The target is a lipocalin/cytosolic fatty-acid binding domain-containing protein from Trichonephila clavata.

Target sequence: MNTFVKDLDFERYSGKWYVVAQNKYHFMKAVKCQRVTYTPKGIGMAYSYNISKEDENDYPEMNGTIKTEGRNRGEFVIRLNHLPWSRIHYRVMHTDYKSVAVEYTCIDGAISPLATISILLRHKIQWQRLDHGIAPYNLTSLLTPELRKFVKLIKHTECTNEEE

Starting binder sequence: DILEELQDLLKDAKRRKEEAKDDPQKQRALIAIYSDIDRVKSIKKAGKLPSGEAWILILIFKFAIEAITN

Predicted starting complex, target first:
Amino acid sequence: MNTFVKDLDFERYSGKWYVVAQNKYHFMKAVKCQRVTYTPKGIGMAYSYNISKEDENDYPEMNGTIKTEGRNRGEFVIRLNHLPWSRIHYRVMHTDYKSVAVEYTCIDGAISPLATISILLRHKIQWQRLDHGIAPYNLTSLLTPELRKFVKLIKHTECTNEEE
Amino acid sequence: DILEELQDLLKDAKRRKEEAKDDPQKQRALIAIYSDIDRVKSIKKAGKLPSGEAWILILIFKFAIEAITN
Repeated sequence: MNTFVKDLDFERYSGKWYVVAQNKYHFMKAVKCQRVTYTPKGIGMAYSYNISKEDENDYPEMNGTIKTEGRNRGEFVIRLNHLPWSRIHYRVMHTDYKSVAVEYTCIDGAISPLATISILLRHKIQWQRLDHGIAPYNLTSLLTPELRKFVKLIKHTECTNEEE
Repeated sequence: DILEELQDLLKDAKRRKEEAKDDPQKQRALIAIYSDIDRVKSIKKAGKLPSGEAWILILIFKFAIEAITN
């Protein structure tokens, strides 16, 4: 997984993305309706992240910024507003800007296979099977069978309080 | 309770750091994480952190700990 977008167009990438699949751990079984919103801001993007618990009407929001670091224009760091000293490494592995994106994140010091791969869509869609969901977007070669073992679907039904 | 959950995470990260004594890279990462947890606790105690955002940060901390130790 060394391929990523080198010259990400922030204006075209901005707006809402729904996280429809990502590698999940057992403590995330009761979460749903994961959404990110990017807004161009200076040399990067403002970052807004929402997720809810099942059986709750809350849709809490967390904010941060995404900026380039160093010479590599396709490599970014997310800094969360309440953890500005933390670094979450961020890359867009693939996108057509209009329908699908695949993102990679990892925490400083994380061992590579345990980082996060996320599949994002412009439209809120509840996939039933990962293999069927990714096929129309030509992601089957990017998401190898080994990687797919760790990627699980995110629930996007009954997403209350998801106002624009 | 958010503060109690943050305290439990702090204890867990410190325990895992001790269990990783033969892996200096994991130790450094875990120290950074529990330092961040402690700072978030302080912000929450000061009334500067909404509970919803704190809950999301707890999810991120749980993910980070898992990503480093597995």

All structures and binding outcomes here are model predictions, and experiments might show something different.

What happens when the binder's helix 3 takes I56->H, L59->I and E66->L? The model makes binding much less likely and finds no reliable pose, so the starting sequence remains the working design. I56 had packed against the target's Y49, I51, P60, E61 and M62, L59 grazed its F27, V31 and I51, and E66 lay against its Y25. Polar histidine may suit the largely hydrophobic patch around I56 poorly, though the trial cannot separate the mutations.

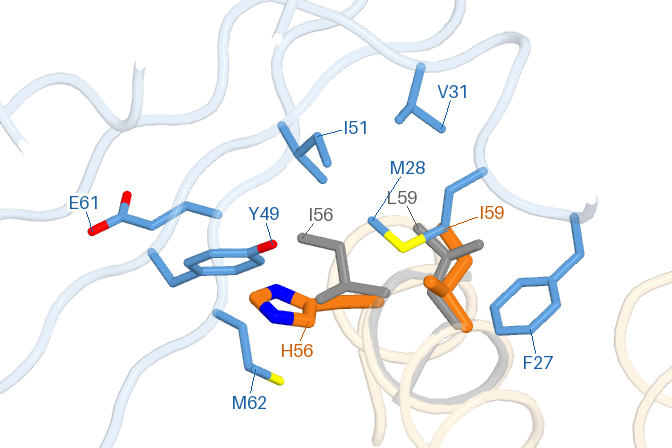
I56->H and L59->I near the target's F27, Y49, I51 and M62, with old side chains in gray, new ones in orange and target residues in blue. Only one of the repeated predictions is pictured each time, with dashes for its possible hydrogen bonds; a bond that most other predictions lack is treated as absent in the text.

How does the binder fare with A29->N in helix 2 and K62->W and F63->W in helix 3? It is far less likely to bind, by the model, and cannot be placed with confidence. A29 had brushed the target's G109, while K62 and F63 shared its F27, with F63 also reaching its Y25 and T116. Neighboring tryptophans may be too bulky here.

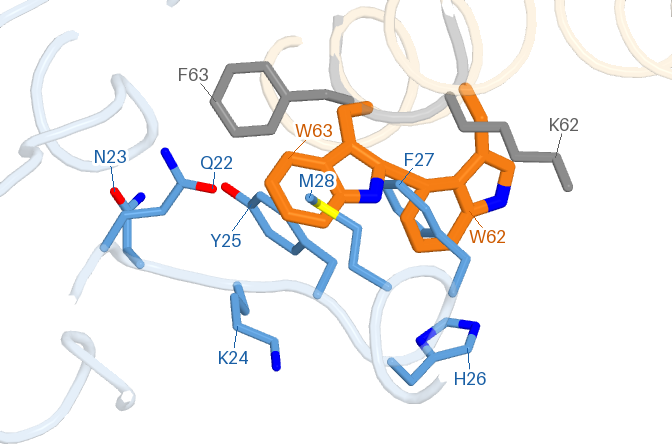
K62->W and F63->W beside the target's K24, Y25, H26 and F27.

What follows from Q25->E and D36->W in helix 2, with F63->S in helix 3? The model rates binding more likely, and this becomes the working design. Position 25, previously without a steady partner, now packs on the target's I111. W36 gives up the aspartate's hydrogen bonds to the target's W85 and S86 and its contact with L83, and instead lies against W85, S86, I88 and I107. Its broad ring plausibly suits that mostly nonpolar surface. S63 keeps only the target's F27.

The pose also shifts. The binder's I33, V40 and I43 gain the target's L114, W85 and L83, respectively. The binder's K48 loses a backbone hydrogen bond to the target's H82, and its W55 leaves the target's V31 and I51. No single mutation can claim the gain.

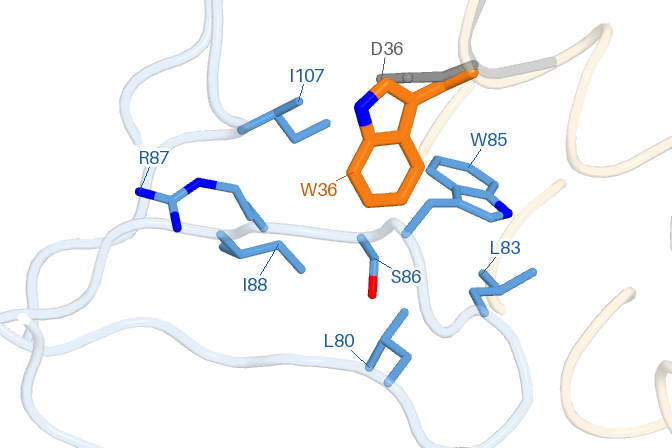
D36->W among the target's L83, W85, S86, I88 and I107, with the binders superimposed.

What do G52->K, I56->R and S63->I, all in helix 3, do to the working design? Binding becomes much less likely in the model, with no dependable pose. G52 had sat at the edge of the target's P60 and E61, I56 on the patch including its I51 and M62, and S63 against its F27. Long, charged side chains may fit poorly where glycine and isoleucine allowed a close approach.

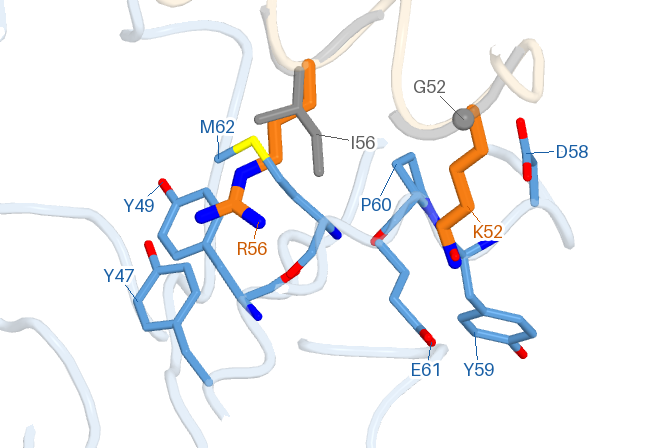
G52->K and I56->R near the target's Y49, P60, E61 and M62.

Suppose the binder carries R39->L in helix 2, with E53->Q and I68->F in helix 3: what then? It is far less likely to bind, according to the model, and its placement is uncertain. R39 had rested on the target's W85 and I68 on its L114, while E53 packed on its M62 and hydrogen-bonded to its H82. Losing arginine's positive charge beside an aromatic ring, or glutamate's negative charge beside a histidine, could each matter.

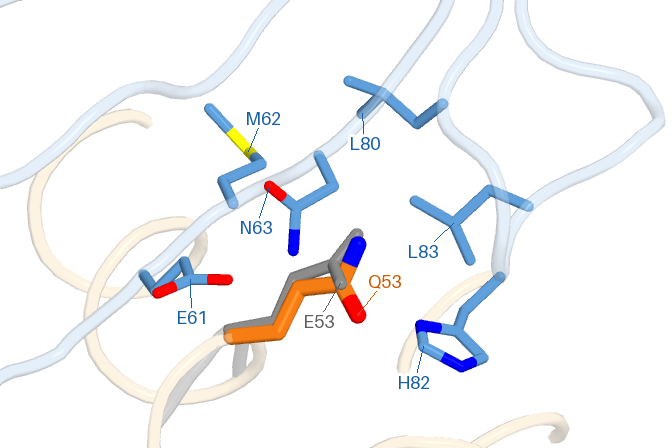
E53->Q beside the target's M62, H82 and L83.

How does helix 3 respond to G52->D, L59->I and A67->M? The model judges the binder much less likely to bind and settles on no pose. L59 had packed on the target's F27, while G52 lightly touched its P60 and E61, and A67 its P113. Enlarging these small residues may crowd the interface, and aspartate could also repel the target's E61.

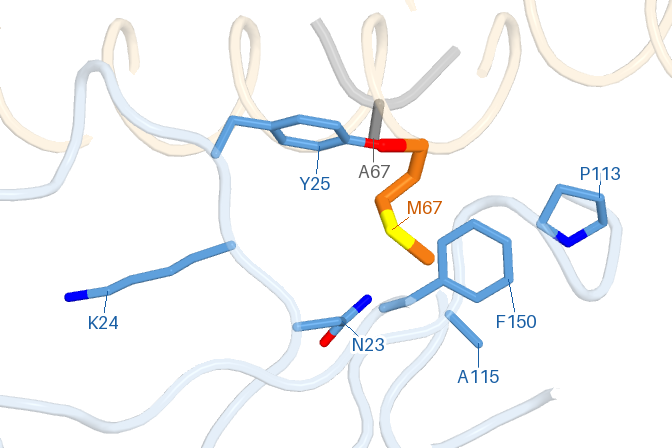
A67->M near the target's K24, Y25 and P113.

What comes of W36->N in helix 2, with W55->D and K62->W in helix 3? By the model, the variant is less likely to bind. N36 hydrogen-bonds to the target's W85 but loses the tryptophan's packing across W85, S86, I88 and I107. D55 loses a faint contact with the target's K53, and W62 picks up its F27. Elsewhere, the binder's E53 and A67 gain the target's H82 and Y25, while its I33 and I43 leave the target's L114 and L83. The new contacts may not make up for the lost nonpolar packing.

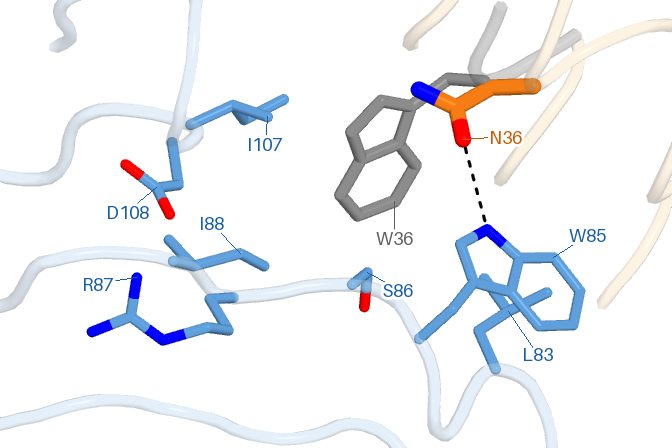
W36->N beside the target's W85, S86, I88 and I107.

Where do E25->D in helix 2 and E66->Y and A67->V in helix 3 leave the binder? It is much less likely to bind in the model, which offers no trustworthy pose. E25 had packed on the target's I111, while E66 skimmed its H26 and A67 its P113. Aspartate has less reach than glutamate, and both aspartate and valine favor helices less than the residues they replace, which may contribute.

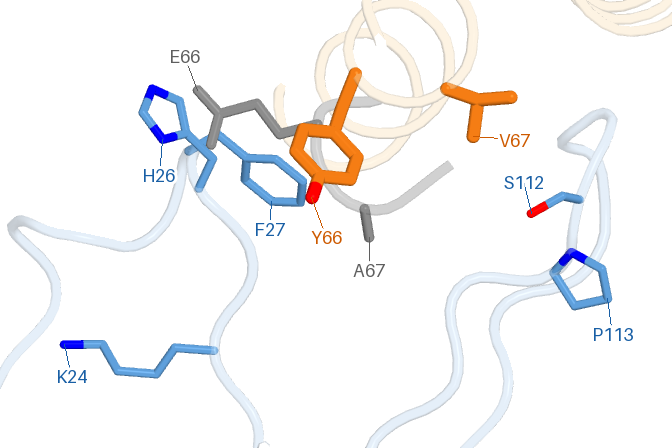
E66->Y and A67->V near the target's H26, F27 and P113.

What is the effect of V40->A in helix 2, alongside E53->K and L59->R in helix 3? The model finds binding far less likely and the pose unresolved. V40 had packed on the target's L83 and W85, E53 on its M62 with a hydrogen bond to its H82, and L59 on its F27. Alanine offers less nonpolar surface, lysine cannot accept a hydrogen bond, and arginine puts charge at a hydrophobic contact, so each is a plausible cause.

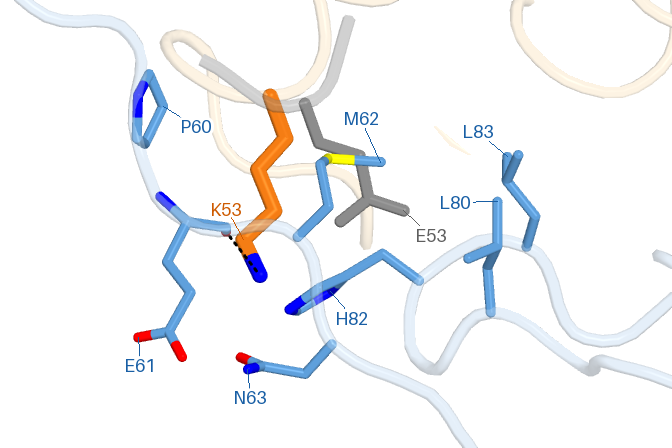
E53->K near the target's E61, M62 and H82.

How do E25->Y and A32->I in helix 2 play out with I56->V in helix 3? The variant is about as likely to bind, by the model, and the working design stays. The binder's Y25 keeps the target's I111, and I32 turns a light touch on the target's G109 into packing on G109 and A110. V56 retains the target's I51, P60 and M62, trading Y49 and E61 for Y59. The binder's R28 gains a hydrogen bond to the target's G109 backbone, and its E53 and A67 gain the target's H82 and Y25. The mutations may each be tolerated, or their effects may cancel.

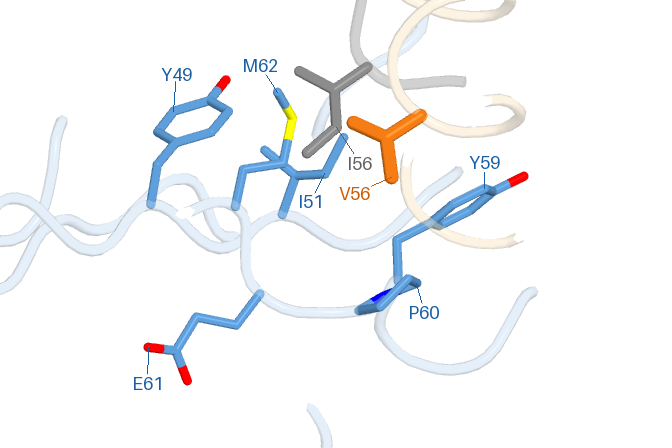
I56->V among the target's Y49, I51, Y59, P60 and M62.

What if E25->D and R39->V in helix 2 accompany L59->V in helix 3? The model makes this binder much less likely to bind and cannot position it reliably. The original residues had packed on the target's I111, W85 and F27, respectively. Every replacement is shorter and less inclined to form a helix, so lost reach and less stable helices are both possible explanations.

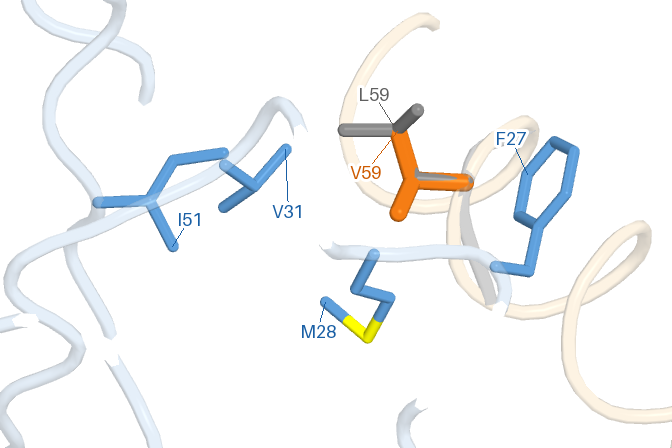
L59->V near the target's F27, V31 and I51.

How does the model receive A29->L in helix 2, P50->I in the following loop and E53->Y in helix 3? It rates binding far less likely, with no convincing pose. A29 had just reached the target's L114. P50 packed on the target's H82, to which E53 hydrogen-bonded while also touching the target's M62. Removing both the rigid proline and the carboxylate may disrupt the fit around that histidine.

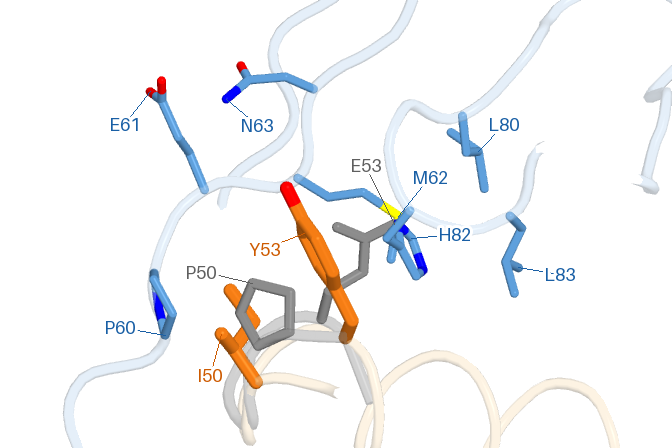
P50->I and E53->Y around the target's M62, H82 and L83.

What results from I43->L in helix 2, K48->P in the loop and G52->A in helix 3? The binder is much less likely to bind, by the model, and has no well-defined pose. I43 had packed on the target's L83 and W85, K48 grazed its H82, and G52 its P60 and E61. These contacts do not readily explain so large a drop, though adding proline and removing glycine could restrict the backbone around the loop.

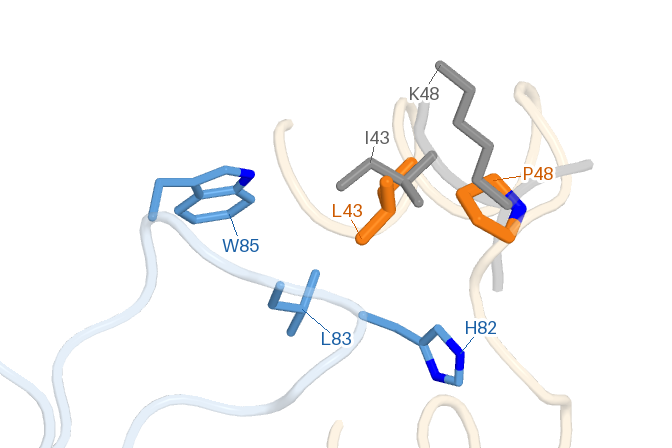
I43->L and K48->P beside the target's H82, L83 and W85.

What happens with R28->E and I43->T in helix 2, plus I60->H in helix 3? Binding is more likely, by the model, and the variant becomes the working design. E28 brushes the target's G109, where arginine had no steady contact. T43 keeps packing on the target's L83 and now hydrogen-bonds to its W85. H60 exchanges a faint contact with the target's M62 for a hydrogen bond to its Y49. Both polar side chains thus find partners, which may account for the gain.

Elsewhere, the binder's L49, E53 and S63 gain the target's L83, H82 and K24, while its I33, I56 and L57 lose the target's L114, E61 and L83, respectively.

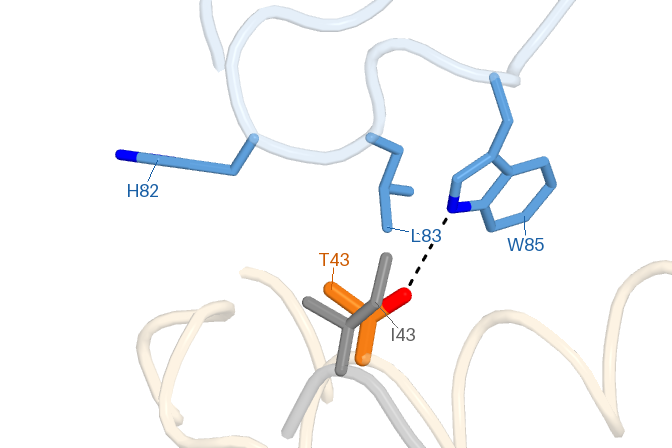
I43->T beside the target's H82, L83 and W85.

How does this design fare with D12->E in helix 1, K44->Y in helix 2 and W55->E in helix 3? The model finds it more likely to bind, so it becomes the working design. Positions 12 and 44 have no steady target contact before or after. E55 packs on the target's Y59, which tryptophan only grazed. The binder's L59 also gains that tyrosine and its L57 regains the target's L83, while its I56 leaves the target's Y49. Closer packing by helix 3 may help, but indirect effects from the other mutations cannot be excluded.

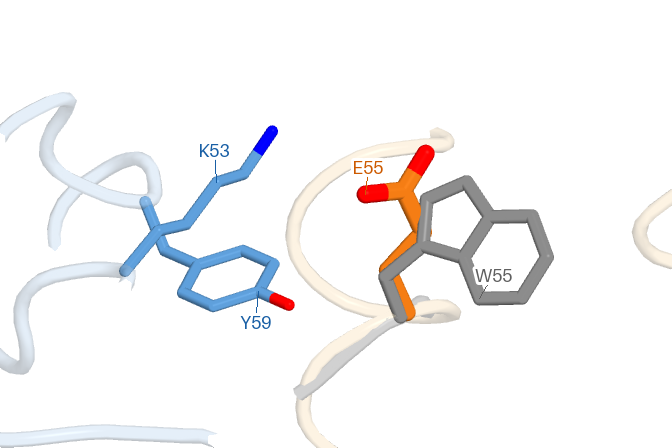
W55->E near the target's K53 and Y59.

What do E28->K and A29->M in helix 2 bring, together with L59->V in helix 3? They leave the binder less likely to bind in the model. K28 loses a light contact with the target's I111, while M29 adds I111 to the alanine's contacts with the target's P113 and L114. V59 meets the target's V31 instead of its F27 and Y59. The binder's E55 gains a salt bridge to the target's K53 and its I33 gains the target's L114, but its L57 leaves the target's L83. Lost packing against the aromatic rings may outweigh the additions.

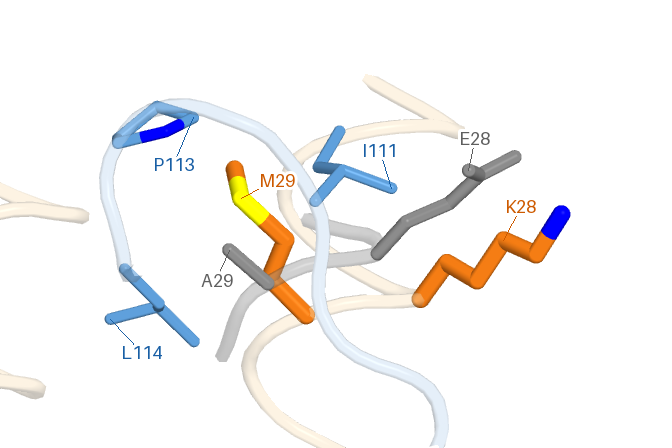
E28->K and A29->M near the target's I111, P113 and L114.

What is the outcome of K48->Y and L49->F in the loop, with E53->D in helix 3? By the model, binding is far less likely. Y48 only skims the target's H82, as lysine did, and F49 adds H82 to its contact with the target's L83. D53 keeps the target's M62 but loses both the packing and the hydrogen bond with H82. The binder's I56 regains the target's Y49, and its L57 loses the target's L83. Aspartate retains the charge, so glutamate's reach may matter too.

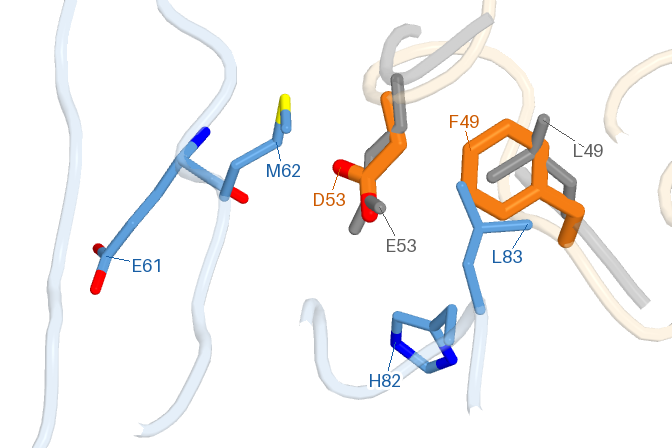
L49->F and E53->D around the target's M62, H82 and L83.

How do E28->R and W36->Y in helix 2 combine with H60->A in helix 3? The model rates the result less likely to bind, and the working design is unchanged. R28 brushes the target's I111 as glutamate did. Y36 holds the target's W85, S86 and I107 but misses I88. A60 merely grazes the target's K24 and F27, whereas H60 in the working design hydrogen-bonds to its K24 and Y49. The smaller ring and the missing hydrogen bonds could both contribute.

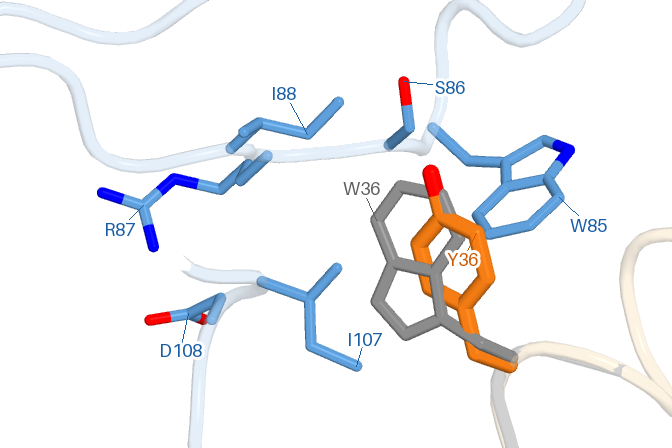
W36->Y among the target's W85, S86, I88 and I107.

The best design overall carries D12->E, Q25->E, R28->E, D36->W, I43->T, K44->Y, W55->E, I60->H and F63->S. By the model, it is far more likely to bind than the starting design, and its predicted interface is confident.

Final binder sequence: DILEELQDLLKEAKRRKEEAKDDPEKQEALIAIYSWIDRVKSTYKAGKLPSGEAEILILHFKSAIEAITN

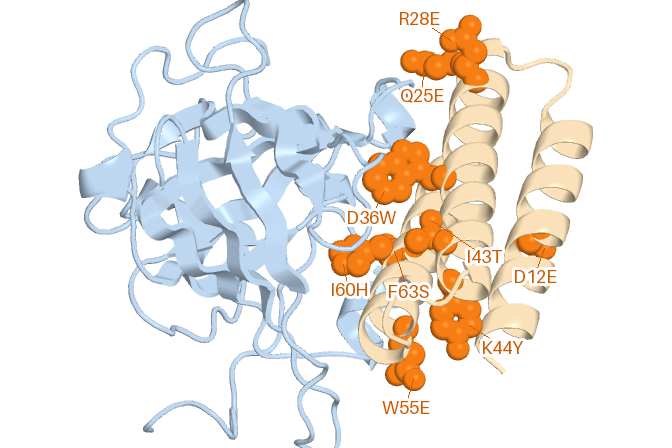
The whole final complex, with the target in pale blue, the binder in pale orange and side chains that differ from the start as orange spheres.

The predictions favor an interface carried by helices 2 and 3 and their connecting loop, though mutations always came in groups, so individual preferences are inferences. On helix 2, they favor tryptophan at 36, covering the target's W85, S86, I88 and I107. Beside it, the binder's R39 rests on the target's W85, V40 supplies nonpolar packing on the target's L83 and W85, and T43 combines packing with a hydrogen bond. Position 25 appears to accept glutamate or tyrosine against the target's I111, and alanine at 29 suffices against its P113 and L114.

In the loop, the binder's L49 and P50 meet the target's L83 and H82. On helix 3, the predictions favor glycine at 52, glutamate at 53 to reach the target's H82, and glutamate at 55 against its Y59. They also favor isoleucine or valine at 56 and leucine at 57 over the target's M62, leucine at 59 against its F27 and Y59, and histidine at 60 to hydrogen-bond with its K24 and Y49.

The predictions argue against replacing the binder's G52, E53 or L59, since every variant that did so is less likely to bind in the model. They also discourage aspartate at 25, smaller side chains at 36, aliphatic replacements at 39, histidine or arginine at 56, tryptophan at 62 and added bulk at 67.